A tyrosine on one of the target's helices sits amid the three heavy-chain binding loops of the starting antibody Fv. The target is an Arm DNA-binding domain-containing protein from Gammaproteobacteria.

Target sequence: MALSDTKLRGLYGKPYSGPAEITDGDGLSVRITPAGTITFQYRYRWNGKPVRLTVGRYPSTSLKDARVIVGEMRALYMKGVNPKNYFAPSDGELNRPGNP

Starting design: VH: EVQLVESGGGLVQPGGSLRLSCAASGFDISDYAIHWVRQAPGKGLEWVAYIIEILDKTYYADSVKGRFTISADTSKNTAYLQMNSLRAEDTAVYYCARPRSKNPLSKITFAYWGQGTLVTVSS VL: DIQMTQSPSSLSASVGDRVTITCRASQSIGNRLAWYQQKPGKAPKLLIYSASTLFSGVPSRFSGSRSGTDFTLTISSLQPEDFATYYCQQDIPSFPSTFGQGTKVEIK

Predicted structure:
Amino acid sequence: MALSDTKLRGLYGKPYSGPAEITDGDGLSVRITPAGTITFQYRYRWNGKPVRLTVGRYPSTSLKDARVIVGEMRALYMKGVNPKNYFAPSDGELNRPGNP
Amino acid sequence: EVQLVESGGGLVQPGGSLRLSCAASGFDISDYAIHWVRQAPGKGLEWVAYIIEILDKTYYADSVKGRFTISADTSKNTAYLQMNSLRAEDTAVYYCARPRSKNPLSKITFAYWGQGTLVTVSS
Amino acid sequence: DIQMTQSPSSLSASVGDRVTITCRASQSIGNRLAWYQQKPGKAPKLLIYSASTLFSGVPSRFSGSRSGTDFTLTISSLQPEDFATYYCQQDIPSFPSTFGQGTKVEIK
């Protein structure tokens, strides 16, 4: 695991010039903007195509919570269920507008 | 329309057993977390257990662990709470609840609730 | 094991008053907090999720906010139908889930 809470706390909200993406493992990574915005994402392949799902934003979503969420998405993936199906339009927590 | 209907509540003696049902309509229970939340008379809300059938995942509050079993019958679109070794402290209205979405990030933001079923554990 | 501490435990207010209820998490939960309204004899109703997002059909007089681990539910102009008990709930994947102990709002 390449990420730690200490590392994310040190990066958050500060000017950032490093790699735009840092991997934690098992498909979990963070995307970091030059302004220090940190977004957790889950990456996997489905029918040969790459898929990326936004899991949450630090610090609103903790690293611990992101790992739990990605673990559940990975479990769906391992059962042959597309994790994308569990990001229904009615969920506003993943930066989606609108209602159920 | 999403609906949840609890049944199976009643009066039972300490040490007894009871099975609650949560009949769902308007959605497939295999896709969502289904929760039981209870409320003792005049008291606040207490989360009891959940099942996420598609993940084969269950979780229980410490207060009920080993005594209660949550399950689902997807062919009947119904979840169950088997309550064994009941105690006076288990007296409550029991609600089943479903989150707003099936998204793992929001599996406990309970947008849909049943009407509740009363369980009374009394000598 | 996250404790949600709600205050006050009860309050009385007049129609038209601004009412504020607070909930404090014992550790960081980000914006993962929901607010519920419960009237006597009824199931709870979801008001707000993700700390500040109104659920569908909830009147705009309800709002939620966050400052660190402190969360606030505000009713900007209390209405007679807002007599109820209000609960906060932490909504994080790292269970177990916990509710605040509730705040009873009584209309004078």
């Amino acid at each position: 695991m390449a990420l730690s809470d200490t590392k994310l706390r040190g990066l958050y909200g500060k000017p950032y010039s490093g790699p735009a993406e840092i991997t934690d493992g098992d498909g979990l990574s963070v995307r970091i903007t030059p302004a220090g915005t940190i977004t957790f994402q889950y990456r996997y392949r489905w029918n040969g195509k790459p898929v990326r799902l936004t899991v949450g934003r630090y610090p609103s979503t903790s690293l611990k919570d992101a790992r739990v969420i990605v673990g559940e998405m990975r479990a769906l993936y391992m059962k042959g269920v597309n994790p994308k199906n569990y990001f229904a339009p009615s969920d506003g927590e993943l930066n989606r507008p609108g209602n159920p | 329309e999403v609906q949840l209907v609890e049944s199976g509540g009643g009066l039972v003696q300490p040490g007894g057993s009871l099975r609650l049902s949560c009949a769902a309509s308007g959605f497939d229970i295999s896709d969502y977390a289904i929760h039981w939340v209870r409320q003792a008379p005049g008291k606040g809300l207490e989360w009891v257990a959940y099942i996420i059938e598609i993940l084969d995942k269950t979780y229980y509050a410490d207060s009920v662990k080993g005594r209660f079993t949550i399950s689902a019958d997807t062919s009947k679109n119904t979840a169950y709470l088997q309550m064994n070794s009941l105690r006076a402290e288990d007296t409550a209205v029991y609600y089943c609840a479903r989150p707003r979405s099936k998204n793992p990030l929001s599996k406990i933001t309970f947008a849909y609730w049943g009407q509740g079923t009363l369980v009374t554990v009394s000598s | 094991d996250i404790q949600m501490t709600q205050s006050p435990s009860s309050l009385s207010a007049s129609v038209g008053d601004r009412v504020t209820i607070t909930c404090r998490a014992s550790q960081s939960i980000g914006n993962r907090l929901a607010w519920y309204q419960q009237k006597p004899g009824k199931a709870p109703k979801l008001l707000i999720y993700s700390a500040s997002t109104l659920f569908s059909g909830v009147p705009s007089r309800f709002s939620g906010s966050r400052s660190g681990t402190d969360f606030t539910l505000t009713i900007s102009s209390l209405q007679p139908e807002d007599f109820a008990t209000y609960y906060c709930q932490q909504d994080i994947p790292s269970f177990p889930s916990t509710f605040g102990q509730g705040t009873k709002v009584e209309i004078k």

All structures and binding outcomes here are computed predictions, not experimental findings. Numbering is sequential along each chain. Antibody residues are marked heavy or light, and unmarked residues belong to the target. The starting design is the first lead.

## Trial 1: heavy 105, light 30

Heavy L105 in CDR-H3 rests against I69, and light G30 in CDR-L1 grazes S60. Do heavy L105→P and light G30→D send binding up, down or leave it flat?

Flat, by prediction, so the lead stands. The pose shifts, with the proline against Y86 and F87 and the aspartate against S60. Heavy S106 gains a hydrogen bond to E72, perhaps offsetting links lost to E72 and T61.

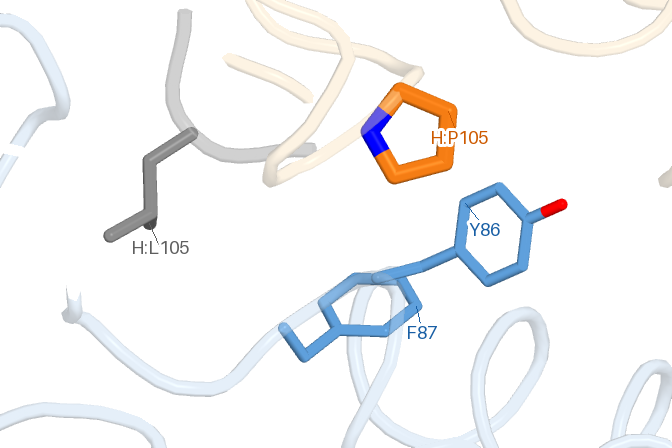
Heavy L105→P near Y86 and F87, with the old binder laid onto the new pose (old side chain gray, new orange, target blue). In every panel, a dashed line is a polar contact in that particular model; the text counts only contacts that most of the models share.

## Trial 2: light 29 and 32

Light I29 brushes S60, and light R32 hydrogen-bonds to T61. Can I order light I29→L with light R32→K without losing binding?

Tentatively yes: predicted binding holds steady, and the current lead stays. The variant's pose is too uncertain to interpret.

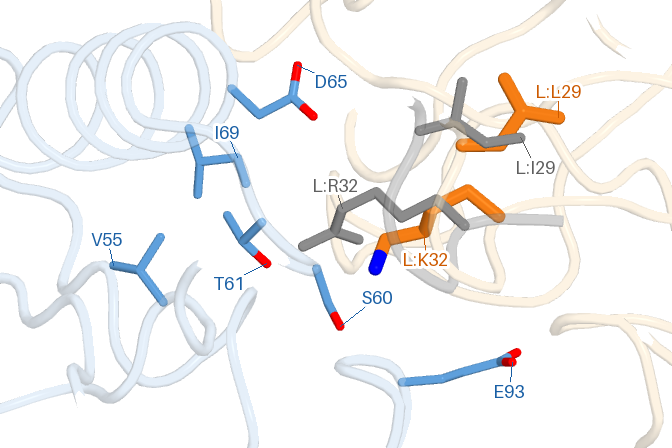
Light I29→L and light R32→K, with S60, T61 and D65.

## Trial 3: heavy 103 and 105

Heavy N103 touches F87 and hydrogen-bonds to D91 and the Y86 backbone, while heavy L105 meets I69. Is there any benefit from heavy N103→D with heavy L105→R?

Yes, a predicted benefit, and both carry forward. The aspartate keeps only F87, but the arginine hydrogen-bonds to the T54 and V55 backbone and lies against I69, F87 and L94. Its long stem and polar tip plausibly suit a greasy patch beside a strand, though neither substitution is tested alone.

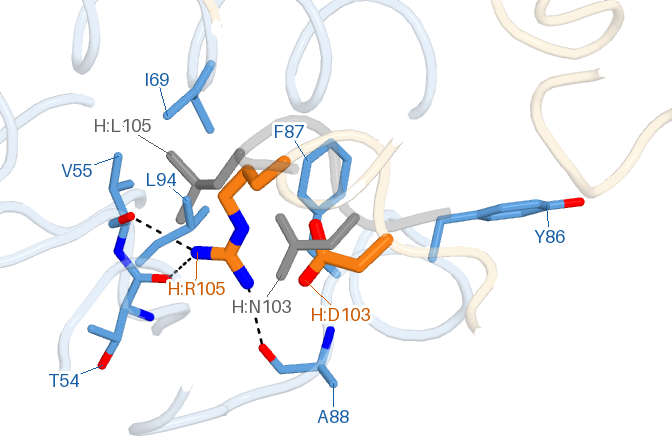
Heavy N103→D and heavy L105→R, with T54, V55, I69 and F87.

## Trial 4: heavy 31 and 55

Heavy D31 in CDR-H1 hydrogen-bonds to Y86, and heavy L55 in CDR-H2 leans on E72 and L76. Is binding up, down or flat after heavy D31→V and heavy L55→E?

Predicted binding is sharply down, and both are dropped. No reliable pose emerges. Valine cannot make the side-chain hydrogen bond, and glutamate may repel E72, so either could be responsible.

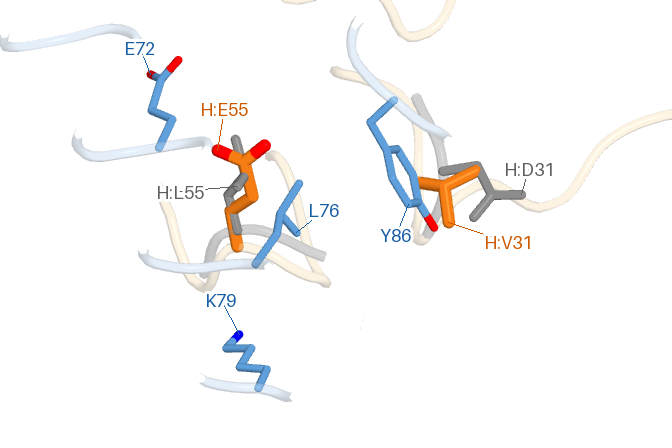
Heavy D31→V and heavy L55→E laid onto the earlier pose, with E72, L76 and Y86.

## Trial 5: heavy 30 and 104

Heavy S30 has no stable contact, and heavy P104 touches F87. Can I make heavy S30→Y and heavy P104→L without sacrificing binding?

Yes, binding is expected to improve, and this becomes the current lead. In a shifted pose, the leucine meets Y86 and F87 and forms a backbone-to-backbone hydrogen bond with Y86, while the tyrosine skims K79. Replacing proline frees a backbone NH, which may contribute to the pair's gain.

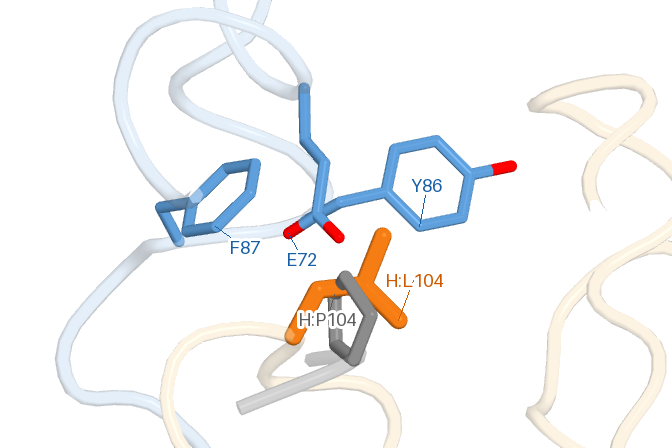
Heavy P104→L, with E72, Y86 and F87.

## Trial 6: heavy 104, light 49

Heavy L104 lies against Y86 and F87, while light Y49 in the framework has no lasting contact. Does binding gain from heavy L104→T with light Y49→F?

No, the pair is a predicted liability and is discarded. The pose moves, and threonine keeps the backbone bond but loses the packing against both rings. This suggests that nonpolar bulk matters here too.

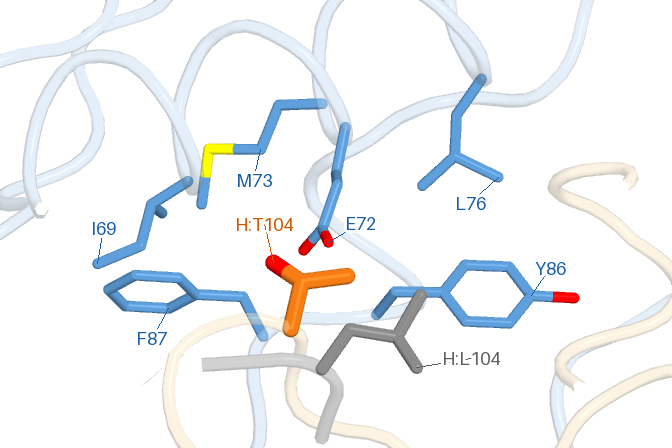
Heavy L104→T, with L76, Y86 and F87.

## Trial 7: heavy 53, 54 and 106

Heavy E53 grazes K79, heavy I54 contacts L76, K79 and Y86, and heavy S106 has no regular partner. Which way does binding go with heavy E53→P, heavy I54→V and heavy S106→R?

Up, in the prediction, and all three are kept. Valine preserves the isoleucine's contacts, proline makes no stable ones, and arginine reaches L94. Heavy L55 adds A75, and heavy R100 forms a salt bridge with D91, so the gain may be spread across both loops.

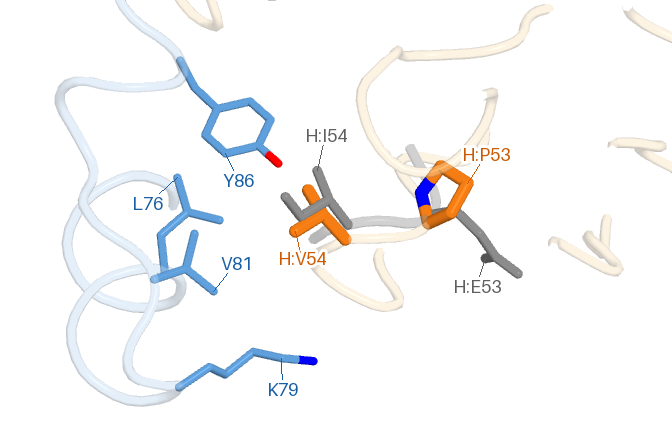
Heavy E53→P and heavy I54→V, with L76, K79 and Y86.

## Trial 8: heavy 101, light 95

Heavy S101 just reaches A88, and light F95 in CDR-L3 just reaches K64. Are heavy S101→T and light F95→Y safe to order?

Yes, modelled binding holds steady, though neither is adopted. Threonine settles against D91 and tyrosine still only brushes K64, apparently too little to matter.

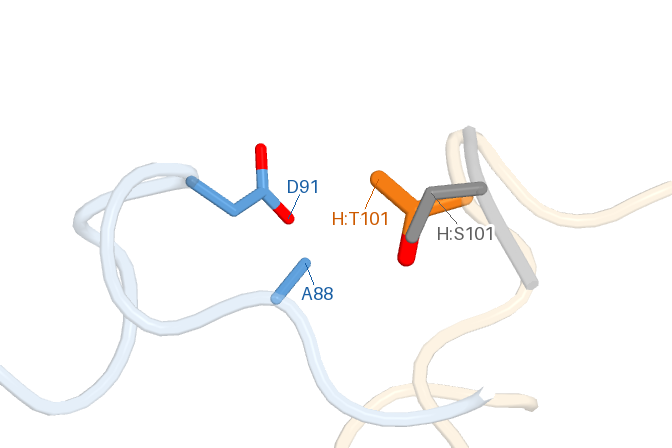
Heavy S101→T, with A88 and D91.

## Trial 9: heavy 108, light 32 and 92

Heavy I108 lacks a stable contact, light R32 now only skims I69 and L94, and light I92 grazes D65. Is anything gained from heavy I108→G, light R32→Y and light I92→T?

Yes, predicted binding improves, and all three join the current lead. The tyrosine hydrogen-bonds to T61 and rests on L94, while the other two add no contacts themselves. Nearby, light N31 bonds to S60, light P93 meets V68, and light S94 bonds to the D65 backbone. A better-seated light chain may explain the shared gain.

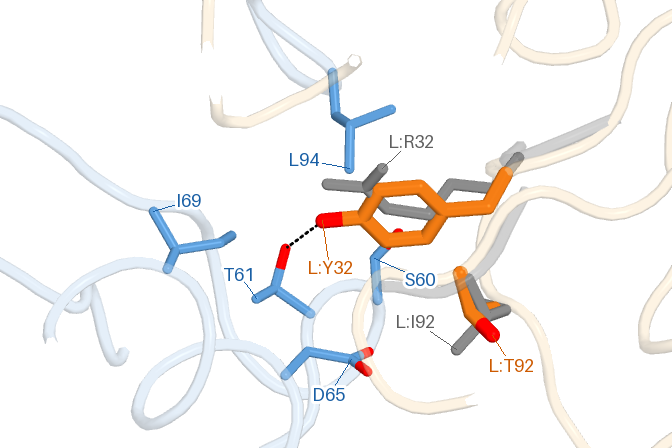
Light R32→Y and light I92→T, with T61, D65 and L94.

## Trial 10: heavy 101 and light 95 revisited

Heavy S101 and light F95 still brush A88 and K64, respectively. On this lead, is binding up, down or flat with heavy S101→T and light F95→Y?

Computed binding is flat, and neither is kept. The tyrosine hydrogen-bonds to K64 and heavy R106 pairs with E93, but such polar links may barely repay the cost of displacing water.

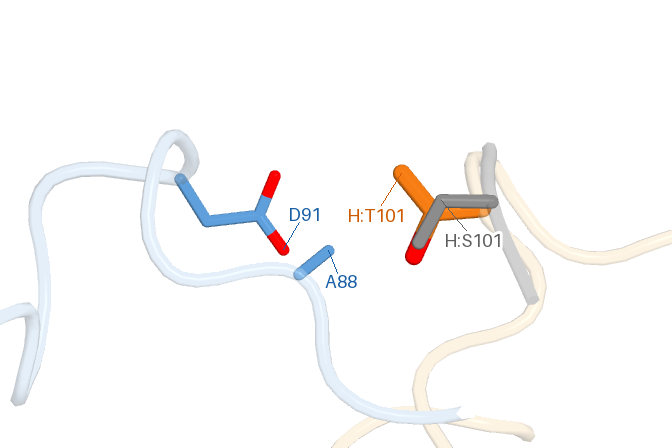
Heavy S101→T beside A88 and D91.

## Trial 11: heavy 110, light 55 and 95

Heavy F110 and light F55 have no consistent target contact, and light F95 grazes K64. Can I order heavy F110→L, light F55→Q and light F95→Y without weakening binding?

Yes, binding is predicted to hold, and the current lead remains. The K64 hydrogen bond appears, possibly balancing links lost from heavy V54 to K79 and heavy K57 to E72.

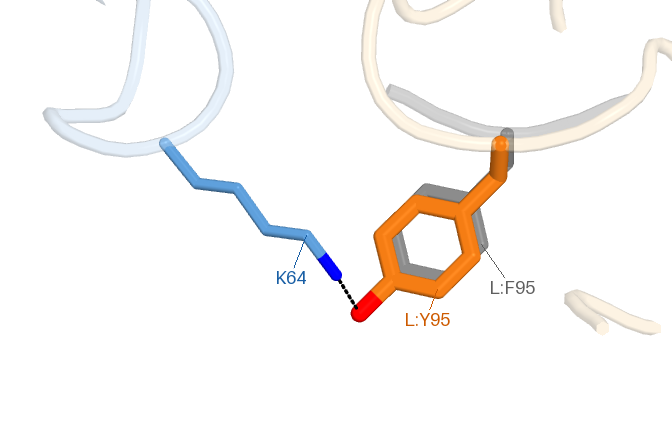
Light F95→Y, with K64.

## Trial 12: heavy 101, light 91

Heavy S101 skims A88, and light D91 has no firm target partner. Is there any benefit from heavy S101→T with light D91→N?

Neither benefit nor harm is predicted, and the pair is set aside. Neither new residue engages the target steadily, which fits the result.

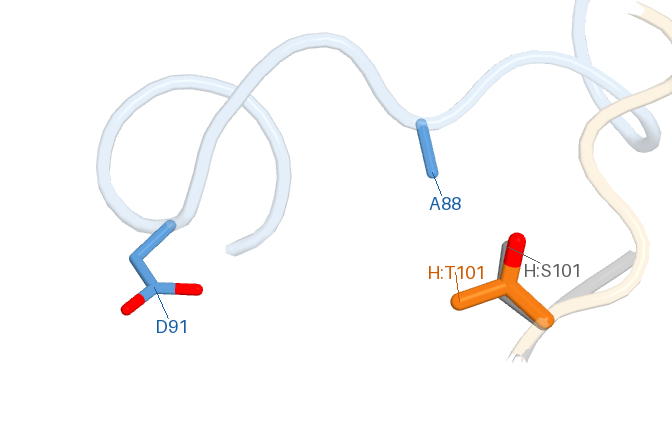
Heavy S101→T, with the target's A88 and D91.

## Trial 13: heavy 28 and 101, light 95

Heavy D28 makes no lasting contact, while heavy S101 brushes A88 and light F95 brushes K64. Where do heavy D28→N, heavy S101→T and light F95→Y take binding?

It stays flat in the prediction, so none is retained. Threonine meets D91 and tyrosine bonds to K64, but CDR-H2 loses links to K79 and E72, perhaps an even trade.

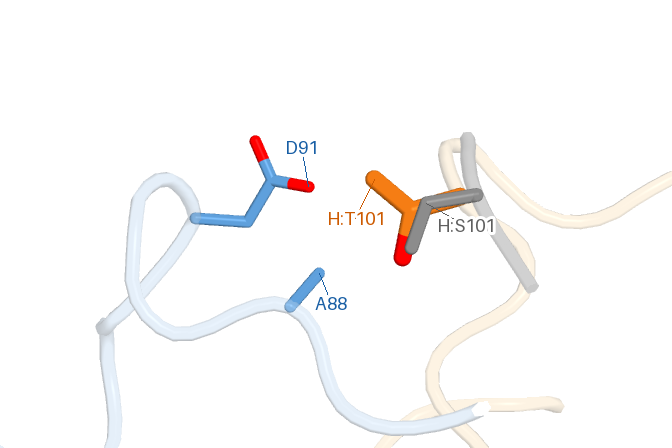
Heavy S101→T near A88 and D91.

## Trial 14: heavy 101 and 104

Heavy S101 grazes A88, while heavy L104 nestles against E72, L76 and Y86 and bonds to the Y86 backbone. Can I order heavy S101→T with heavy L104→S and keep binding?

No, predicted binding drops steeply, and the current lead stays. Serine only skims I69, E72 and Y86, the backbone bond disappears, and the light chain loses its bonds to S60 and T61. Since heavy S101→T is tolerated in other combinations, losing the leucine is the likelier cause.

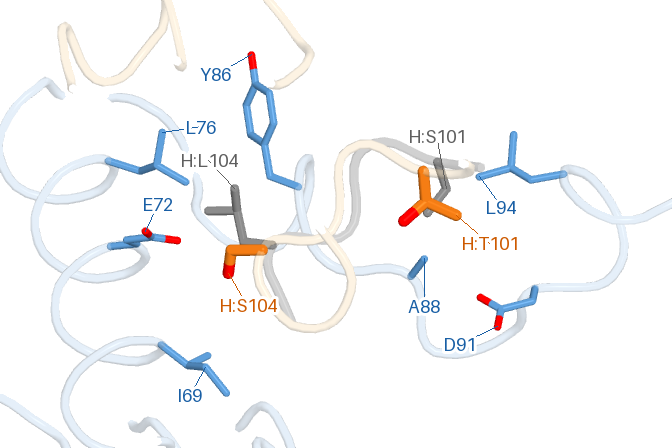
Heavy L104→S and heavy S101→T, with E72, L76, Y86 and D91.

## Trial 15: heavy 57 and 110, light 95

Heavy K57 forms a salt bridge with E72, heavy F110 has no stable contact, and light F95 grazes K64. Does binding benefit from heavy K57→T, heavy F110→L and light F95→Y?

No gain or loss is predicted, and none carries forward. The salt bridge goes, along with heavy V54's bond to K79 and heavy L104's contact with E72, while tyrosine bonds to K64. Heavy K107 also pairs with E72, which may make the lost bridge dispensable.

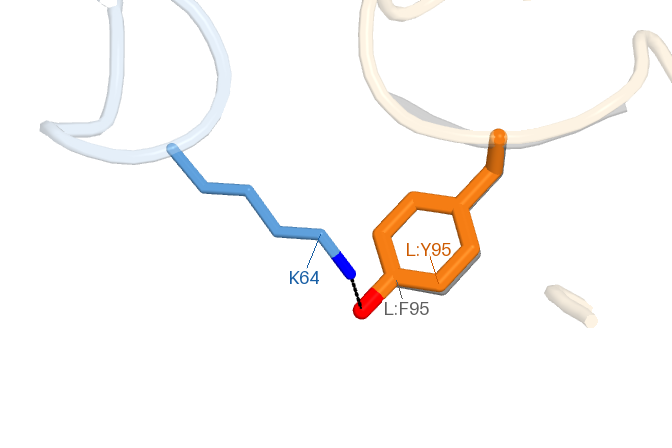
Light F95→Y beside K64.

## What the target wants

The best design comes from trial 9 and is predicted to bind far better than the start, with a confidently modelled interface.

Final design: VH: EVQLVESGGGLVQPGGSLRLSCAASGFDIYDYAIHWVRQAPGKGLEWVAYIIPVLDKTYYADSVKGRFTISADTSKNTAYLQMNSLRAEDTAVYYCARPRSKDLRRKGTFAYWGQGTLVTVSS VL: DIQMTQSPSSLSASVGDRVTITCRASQSIGNYLAWYQQKPGKAPKLLIYSASTLFSGVPSRFSGSRSGTDFTLTISSLQPEDFATYYCQQDTPSFPSTFGQGTKVEIK

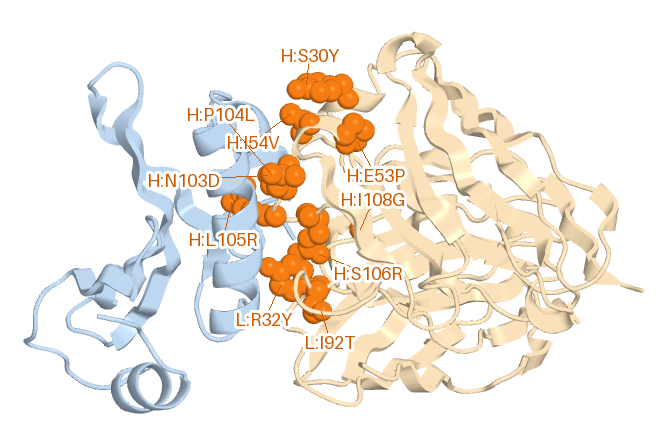
The final complex, with the target pale blue, the binder pale orange and side chains that differ from the start as orange spheres.

The predictions favor surrounding Y86. Heavy 104 does best as leucine, covering L76 and Y86 while bonding to the Y86 backbone. Heavy D31 supplies another hydrogen bond, and nonpolar side chains at heavy 54 and 55 cover the helix around L76.

The favored combinations also place arginine at heavy 105, reaching past I69 and F87 to the T54 backbone, with heavy D103 against F87 and A88. Positive heavy R100 and heavy K107 meet D91 and E72, respectively. Light Y32 spans T61 and L94, while light P93 and light S94 hold the helix around D65.

The predictions argue against small polar residues at heavy 104, and against combining an acid at heavy 55 with the loss of heavy D31. Extra contacts from heavy 101 or light 95 bring no predicted gain in the combinations tried.